# A minibinder against BcsD

The target was the cellulose biosynthesis protein BcsD from Morganellaceae, possibly a single domain of it.

Target sequence: MTQAENKLRDIGKDIAQRYPLPDSENIQSLESHINQVLTLFKWGFVTISPAMSELLLVHCAWPHFSANEEEANWRAASASVLEGLYEGWLTHQGGNDKMHVHRQATDAKDAFIFRYANSSSDK

Starting binder sequence: SSAFEFLKDNPGFKALIDGIIKQIKIDHRAGDPTAKERLKFLMDLVKRYGLEKKYRNALKKAVDFIENN

A model of the two together, with the target as the first chain:
Amino acid sequence: MTQAENKLRDIGKDIAQRYPLPDSENIQSLESHINQVLTLFKWGFVTISPAMSELLLVHCAWPHFSANEEEANWRAASASVLEGLYEGWLTHQGGNDKMHVHRQATDAKDAFIFRYANSSSDK
Amino acid sequence: SSAFEFLKDNPGFKALIDGIIKQIKIDHRAGDPTAKERLKFLMDLVKRYGLEKKYRNALKKAVDFIENN
Repeated sequence: MTQAENKLRDIGKDIAQRYPLPDSENIQSLESHINQVLTLFKWGFVTISPAMSELLLVHCAWPHFSANEEEANWRAASASVLEGLYEGWLTHQGGNDKMHVHRQATDAKDAFIFRYANSSSDK
Repeated sequence: SSAFEFLKDNPGFKALIDGIIKQIKIDHRAGDPTAKERLKFLMDLVKRYGLEKKYRNALKKAVDFIENN
């Protein structure tokens, strides 16, 4: 992780603190609350799918403001901010400090894929 | 702050800030009542991370746009 990526994650966490989610009792409610805030920023929407010990977050429809080189930088920055944003929100919803959000590699041009999972195996 | 010195020349961070400002202007012209509040949030965020000098002109122009449109 670069220093710039870490700082962008910190910006995402700061946004999460300034726009906290209401208490969410299930995944459907959590998804709805997150999407209400994403609509405020016009940053698209998320679909959250549960797995055994993790959540899969598929984020679509973020704004595209450039072509070519600026779009690649925009996508990379957006992914880092979203990692921090989702991690900040999910941790405050009852996650512990061992659960983290990381982007998952994908060939999709129109979606980010994130996983919220325990990273203790990454020692 | 020196912790954010790397961000001022990062093209991804610049594109992020420019994109947020552009979307705020678009939404304001479309009648979205949240645009002004979102600009104030962005200005506070930029100030909190010590980047207000770098983005002062862009943020001032965005404020002027909202006040005059």

Nothing was measured in a lab: every structure was predicted, and each effect was judged by the prediction model's score for the interface.

## Binder position 41 and the surrounding helices

The first candidate, F41M in binder helix 3, was inferior to the starting design by the score. Methionine is slimmer and more flexible than phenylalanine, but neither design was placed reliably on the target, so no contact could explain the difference. The starting design remained the parent, the best design so far and the basis for each new candidate.

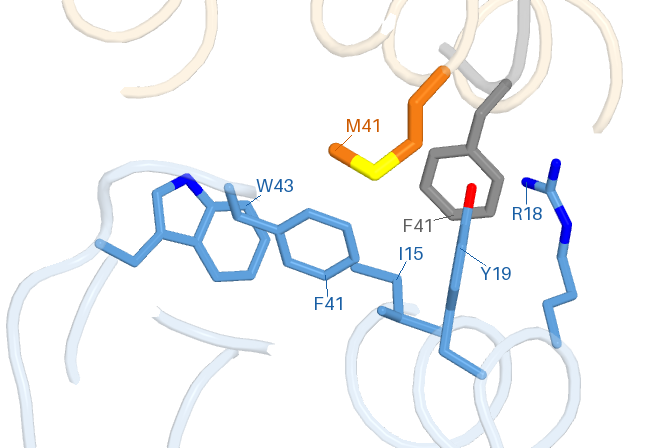
F41M near target I15, R18, Y19, F41 and W43, with the old side chain in gray, the new one in orange and target residues in blue. Only one of the repeated predictions is pictured each time, with dashes for its possible hydrogen bonds; the discussion ignores those that don't recur across predictions.

L7A/F41L also scored as inferior. It shortened a leucine in binder helix 1 and exchanged the aromatic ring at position 41 for a branched aliphatic group. Both replacements removed hydrophobic surface, but with the binding geometry still uncertain, their separate effects could not be read.

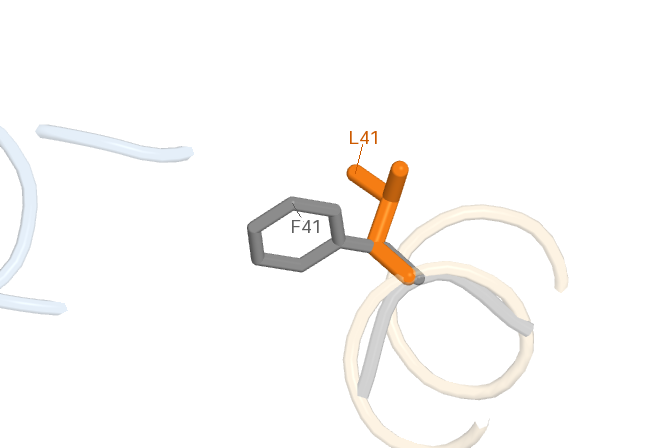
F41L, with the old binder laid onto the new pose and no target residue close enough to draw.

With A3G/F41M, the score was about level with the parent's. The methionine was now paired with a helix 1 glycine, which lacks alanine's methyl group and allows a looser backbone. No dependable arrangement on the target emerged, and the pair was not kept.

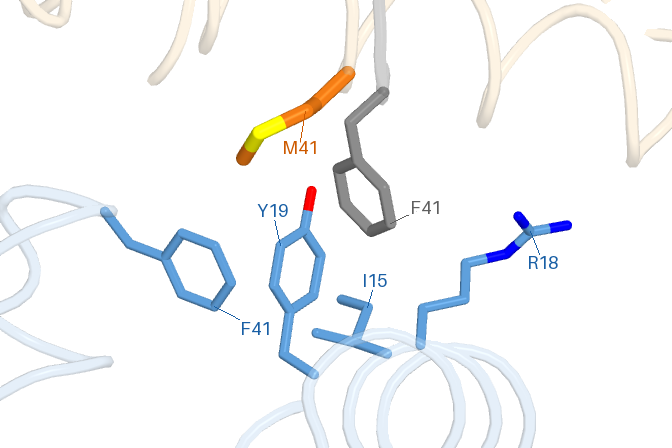
F41M in the A3G/F41M candidate, near target I15, R18, Y19 and F41.

The score judged L16E/D27N inferior. Both replacements lay in binder helix 2, where one turned a hydrophobic side chain into an acid and the other neutralized an acid. Burying glutamate is generally costly, but the placement was too uncertain to show whether that happened here.

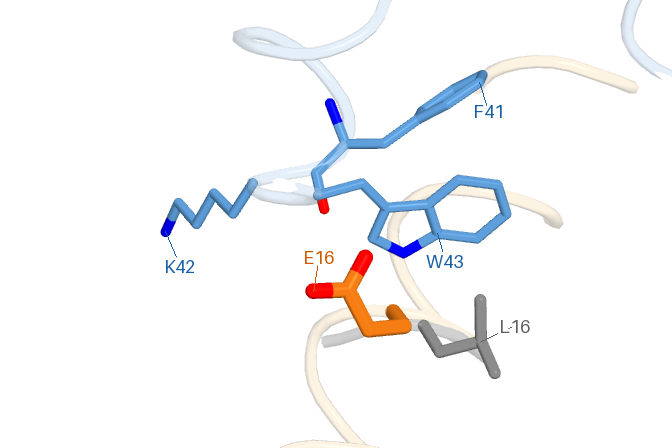
L16E near target F41, K42 and W43, with the old binder laid onto the new pose.

T34V/Y49R, both in binder helix 3, gave an inferior candidate. Valine replaced threonine's hydroxyl with a methyl group, while arginine put a long, positively charged side chain where an aromatic ring had been. Again there were no trustworthy contacts to interpret.

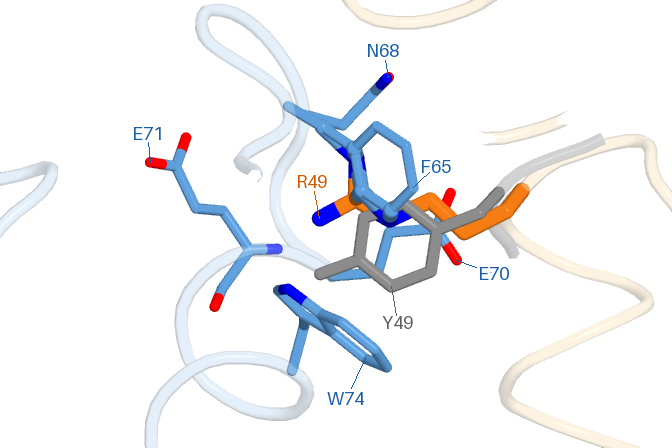
Y49R near target F65, N68, E70, E71 and W74, with the old binder laid onto the new pose.

G19Y left the score essentially unchanged. It added a large aromatic side chain to binder helix 2 without settling how the binder sat on the target, and the starting design stayed the parent.

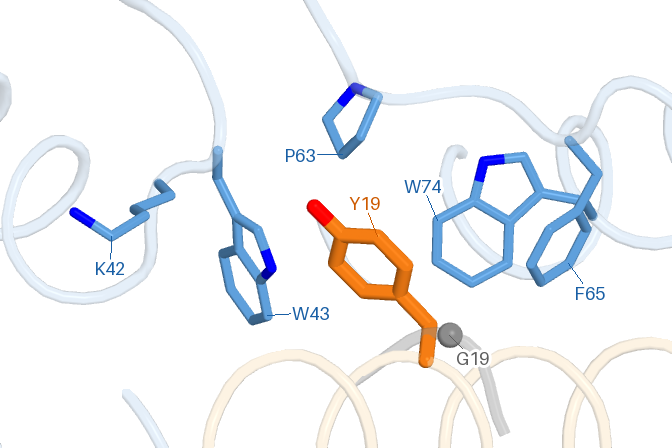
G19Y near target K42, W43, P63, F65 and W74.

## Binder helices 1 and 3 and their target neighbors

F6I/F41M was far superior by the score and became the parent. The binder now had a well-defined predicted position. Its I6, in helix 1, rested against Q3, A4 and K7 in a target helix, while its M41 lay against the loop residue Y19 and the helical residue F41 of the target.

Methionine can bend to fit between aromatic rings, and isoleucine offers a compact nonpolar surface to alanine and the carbon stems of glutamine and lysine. Since F41M alone had been inferior, the isoleucine made the difference in this background. F6I was not tested alone, so the need for the methionine remained open.

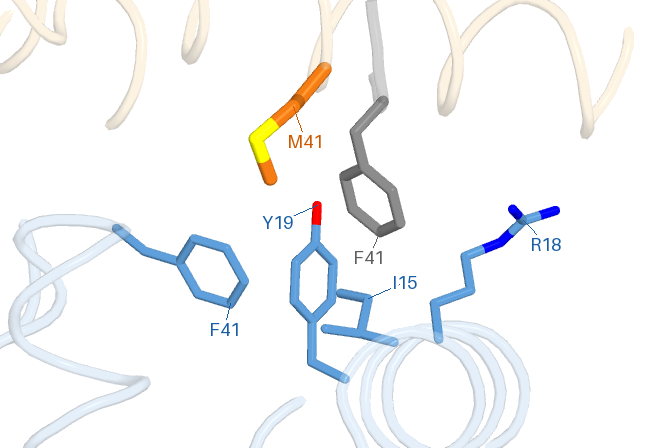
F41M in the F6I/F41M candidate, near target I15, R18, Y19 and F41.

Next came I6Q, which was far inferior to the new parent. Isoleucine's packing against target Q3, A4 and K7 gave way to an uncertain placement of the whole binder. Glutamine is polar and unbranched, and the phenylalanine tried earlier with M41 is hydrophobic but bulky. Together they suggested that this site needed both nonpolar character and a compact shape.

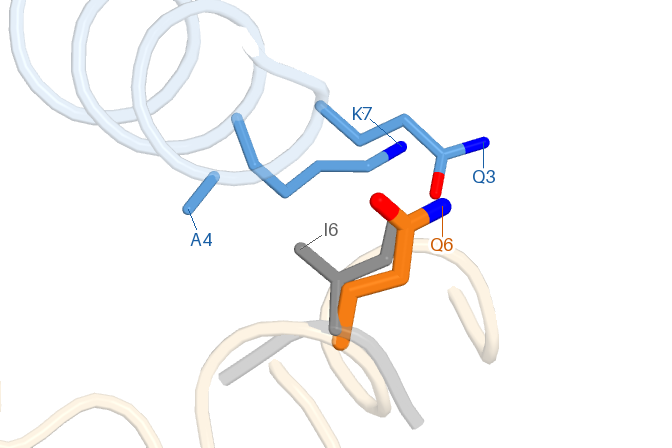
I6Q near target Q3, A4 and K7, with the variant laid onto the parent's pose.

The charge reversal R48E, in binder helix 3, was far inferior by the score. Binder R48 had formed a salt bridge with target D14 and leaned against target R18, despite their shared positive charge. Glutamate inverted the pattern, pairing with R18 but bringing a negative charge close to D14.

Each version thus had one attraction and one repulsion, yet they were not equivalent. The likely reading was that pairing with D14, perhaps helped by arginine's longer packing surface, was worth more at this position than pairing with R18.

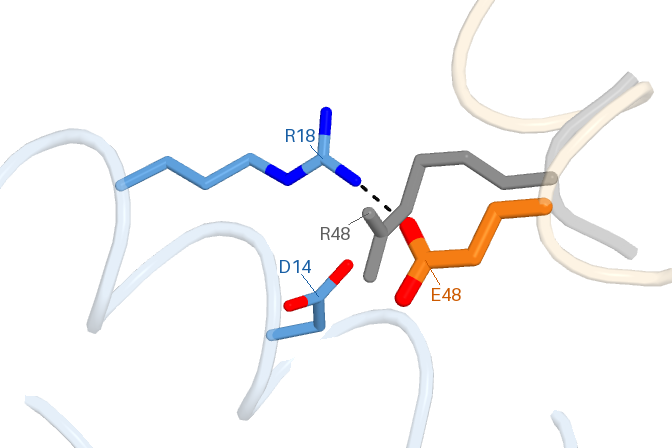
R48E beside target D14 and R18.

For I6F/D32N, the result was far inferior to the parent. In the parent, binder I6 touched target Q3, A4 and K7, and the binder loop residue D32 made a salt bridge with target K42. The candidate restored the bulky ring, removed the charge and could no longer be placed with confidence. This agreed with the earlier evidence against phenylalanine at position 6, although either replacement could have contributed.

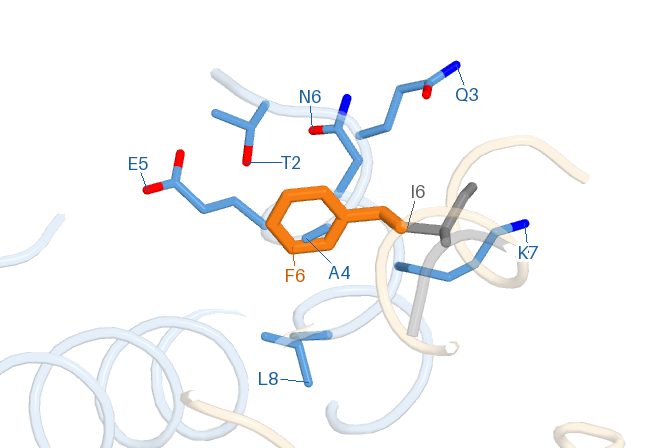
I6F near target Q3, A4, K7 and L8, with the variant laid onto the parent's pose.

F13L/R38L ranked as inferior. Binder F13, in helix 2, had packed against target I11. Binder R38, in helix 3, had hydrogen-bonded to the backbone of target F41 and lain along target K42. In the candidate the binder adopted a different orientation, with L13 only grazing target W43 and L38 meeting target K7.

Leucine has less surface than phenylalanine and cannot donate arginine's side-chain hydrogen bonds. Either loss might have released the original arrangement, and the paired change could not distinguish them.

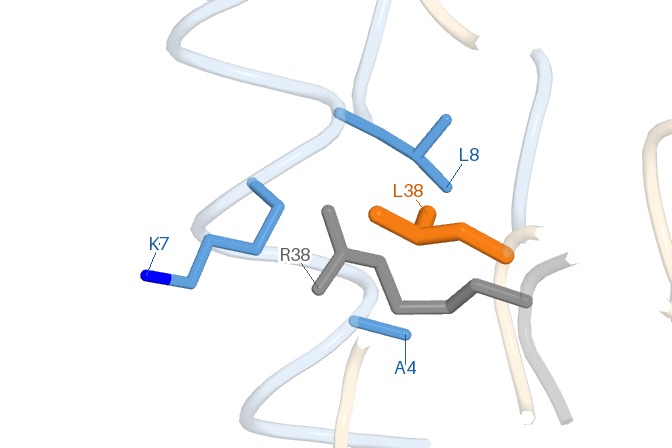
R38L near target A4, K7 and L8, with the old binder laid onto the new pose.

By the score, A3F in binder helix 1 was inferior. The alanine had touched only target K7, whereas the ring also reached target D10 and I11, and binder Y49 gained a hydrogen bond to target D14. However, binder M41 lost its contact with target Y19, and binder L45 lost its contact with target I11. The added bulk may have shifted helix 3 away from more valuable packing, a reason to inspect the whole interface after a local replacement.

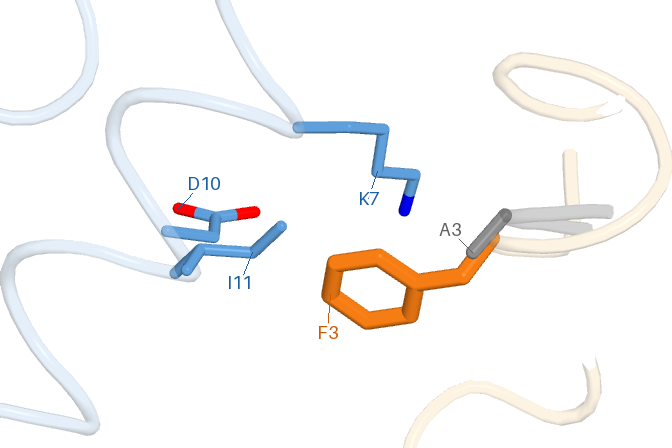
A3F beside target K7, D10 and I11.

## Binder helix 2 and the target around E70 and W74

D18P produced a far inferior score. Binder D18 had been near target E70, so the replacement removed a potentially repulsive pair of acids, but the binder no longer had a reliable placement. Proline lacks the backbone NH needed for helical hydrogen bonding, and it probably disturbed helix 2. The result therefore said little about whether removing the charge more gently would help.

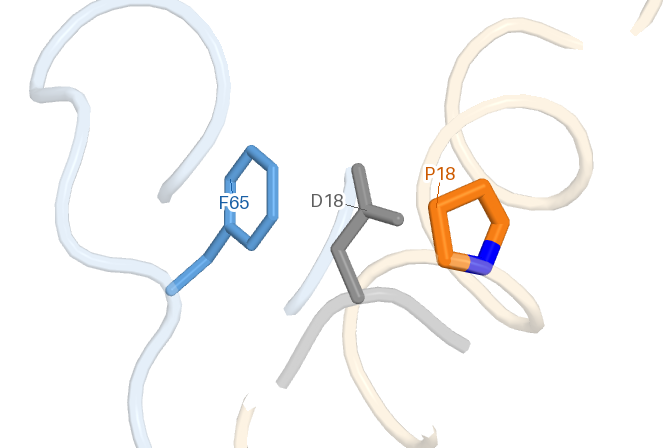
D18P near target F65.

A15V/D32N was likewise far inferior. Binder A15, in helix 2, had nestled against target W74, and binder D32 had paired with target K42. After the replacements, the docking was too uncertain to assign contacts. Valine is larger than alanine and less suited to a helix, so it may have crowded the tryptophan, while asparagine could not preserve the salt bridge. D32N had now appeared in two far inferior candidates, but never alone, so its own cost was unknown.

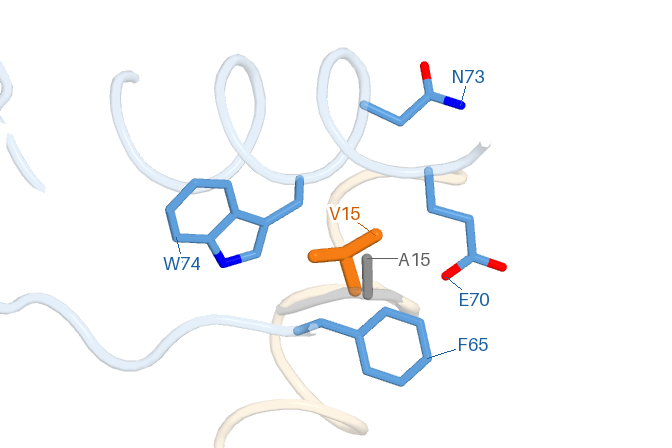
A15V near target F65, E70, N73 and W74, with the variant laid onto the parent's pose.

## Binder position 49 and the flanking helices

Y49H, in binder helix 3, was superior by the score and was carried forward as the parent. Tyrosine had packed against target I11. Histidine kept that contact and also touched target D14, forming a hydrogen bond with it. Elsewhere, binder D44 gained a salt bridge with target R18, binder L45 reached target I15, and the backbone of binder S1 hydrogen-bonded to target K7. Binder A3 lost its contact with that lysine.

The smaller ring, with a hydrogen-bond donor built into it, plausibly suited a site where a hydrophobic residue adjoined an acid. A bond to target D14 had also appeared in the inferior A3F candidate, so the gain here may have depended on helix 3 settling more closely as a whole.

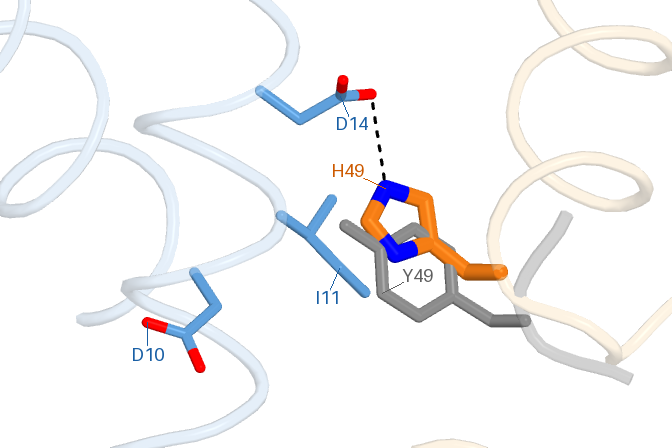
Y49H beside target D10, I11 and D14.

K25Y/K53E was inferior to this parent by the score. Binder positions 25, in helix 2, and 53, in helix 4, made no consistent contact with the target before or after, although binder L16 lost its packing against target W62. Replacing two lysines with a tyrosine and an acid made the binder more negative and may have acted indirectly. The local contacts did not explain the result, and the pair was discarded.

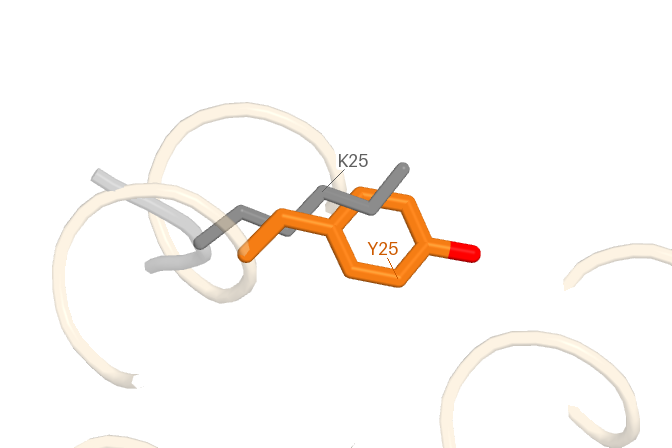
K25Y, with no target residue close enough to draw.

## The interface as a whole

The best design carried F6I/F41M/Y49H. It was far superior to the start by the score, and its interface was predicted with confidence.

Final binder sequence: SSAFEILKDNPGFKALIDGIIKQIKIDHRAGDPTAKERLKMLMDLVKRHGLEKKYRNALKKAVDFIENN

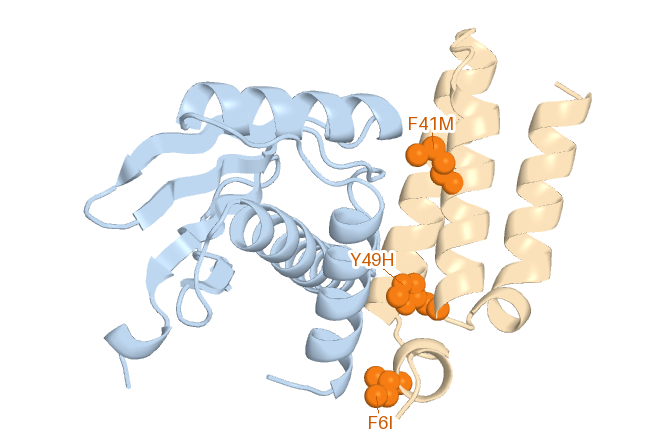
The final complex, with the target in pale blue, the binder in pale orange and side chains that differ from the start as orange spheres.

The predictions favored a binder that covered the target's first helix with closely fitted nonpolar side chains. The clearest preference was for compact, branched I6 against target Q3, A4 and K7. Binder L7, F13 and L45 continued this surface across target L8, I11 and I15, and flexible M41 met target Y19, L40 and F41. A further patch placed binder P11, A15, L16 and I20 against target N73, W74, W62 and P63, respectively, although none of these was tested alone.

Around that packing, the predictions favored a positive side chain at binder position 48 and a small hydrogen-bonding ring at 49, both facing target D14. Acids at binder positions 44 and 32 paired with target R18 and K42, and binder R38 donated a hydrogen bond to the backbone of target F41, though their individual importance was less certain.

The predictions argued against glutamine or phenylalanine at binder position 6, a bulky ring at 3, an acid at 48 and proline at 18 within helix 2. Replacements that dropped the contacts of binder F13 and R38, enlarged A15 or neutralized D32 also called for caution, with the evidence coming only from paired changes.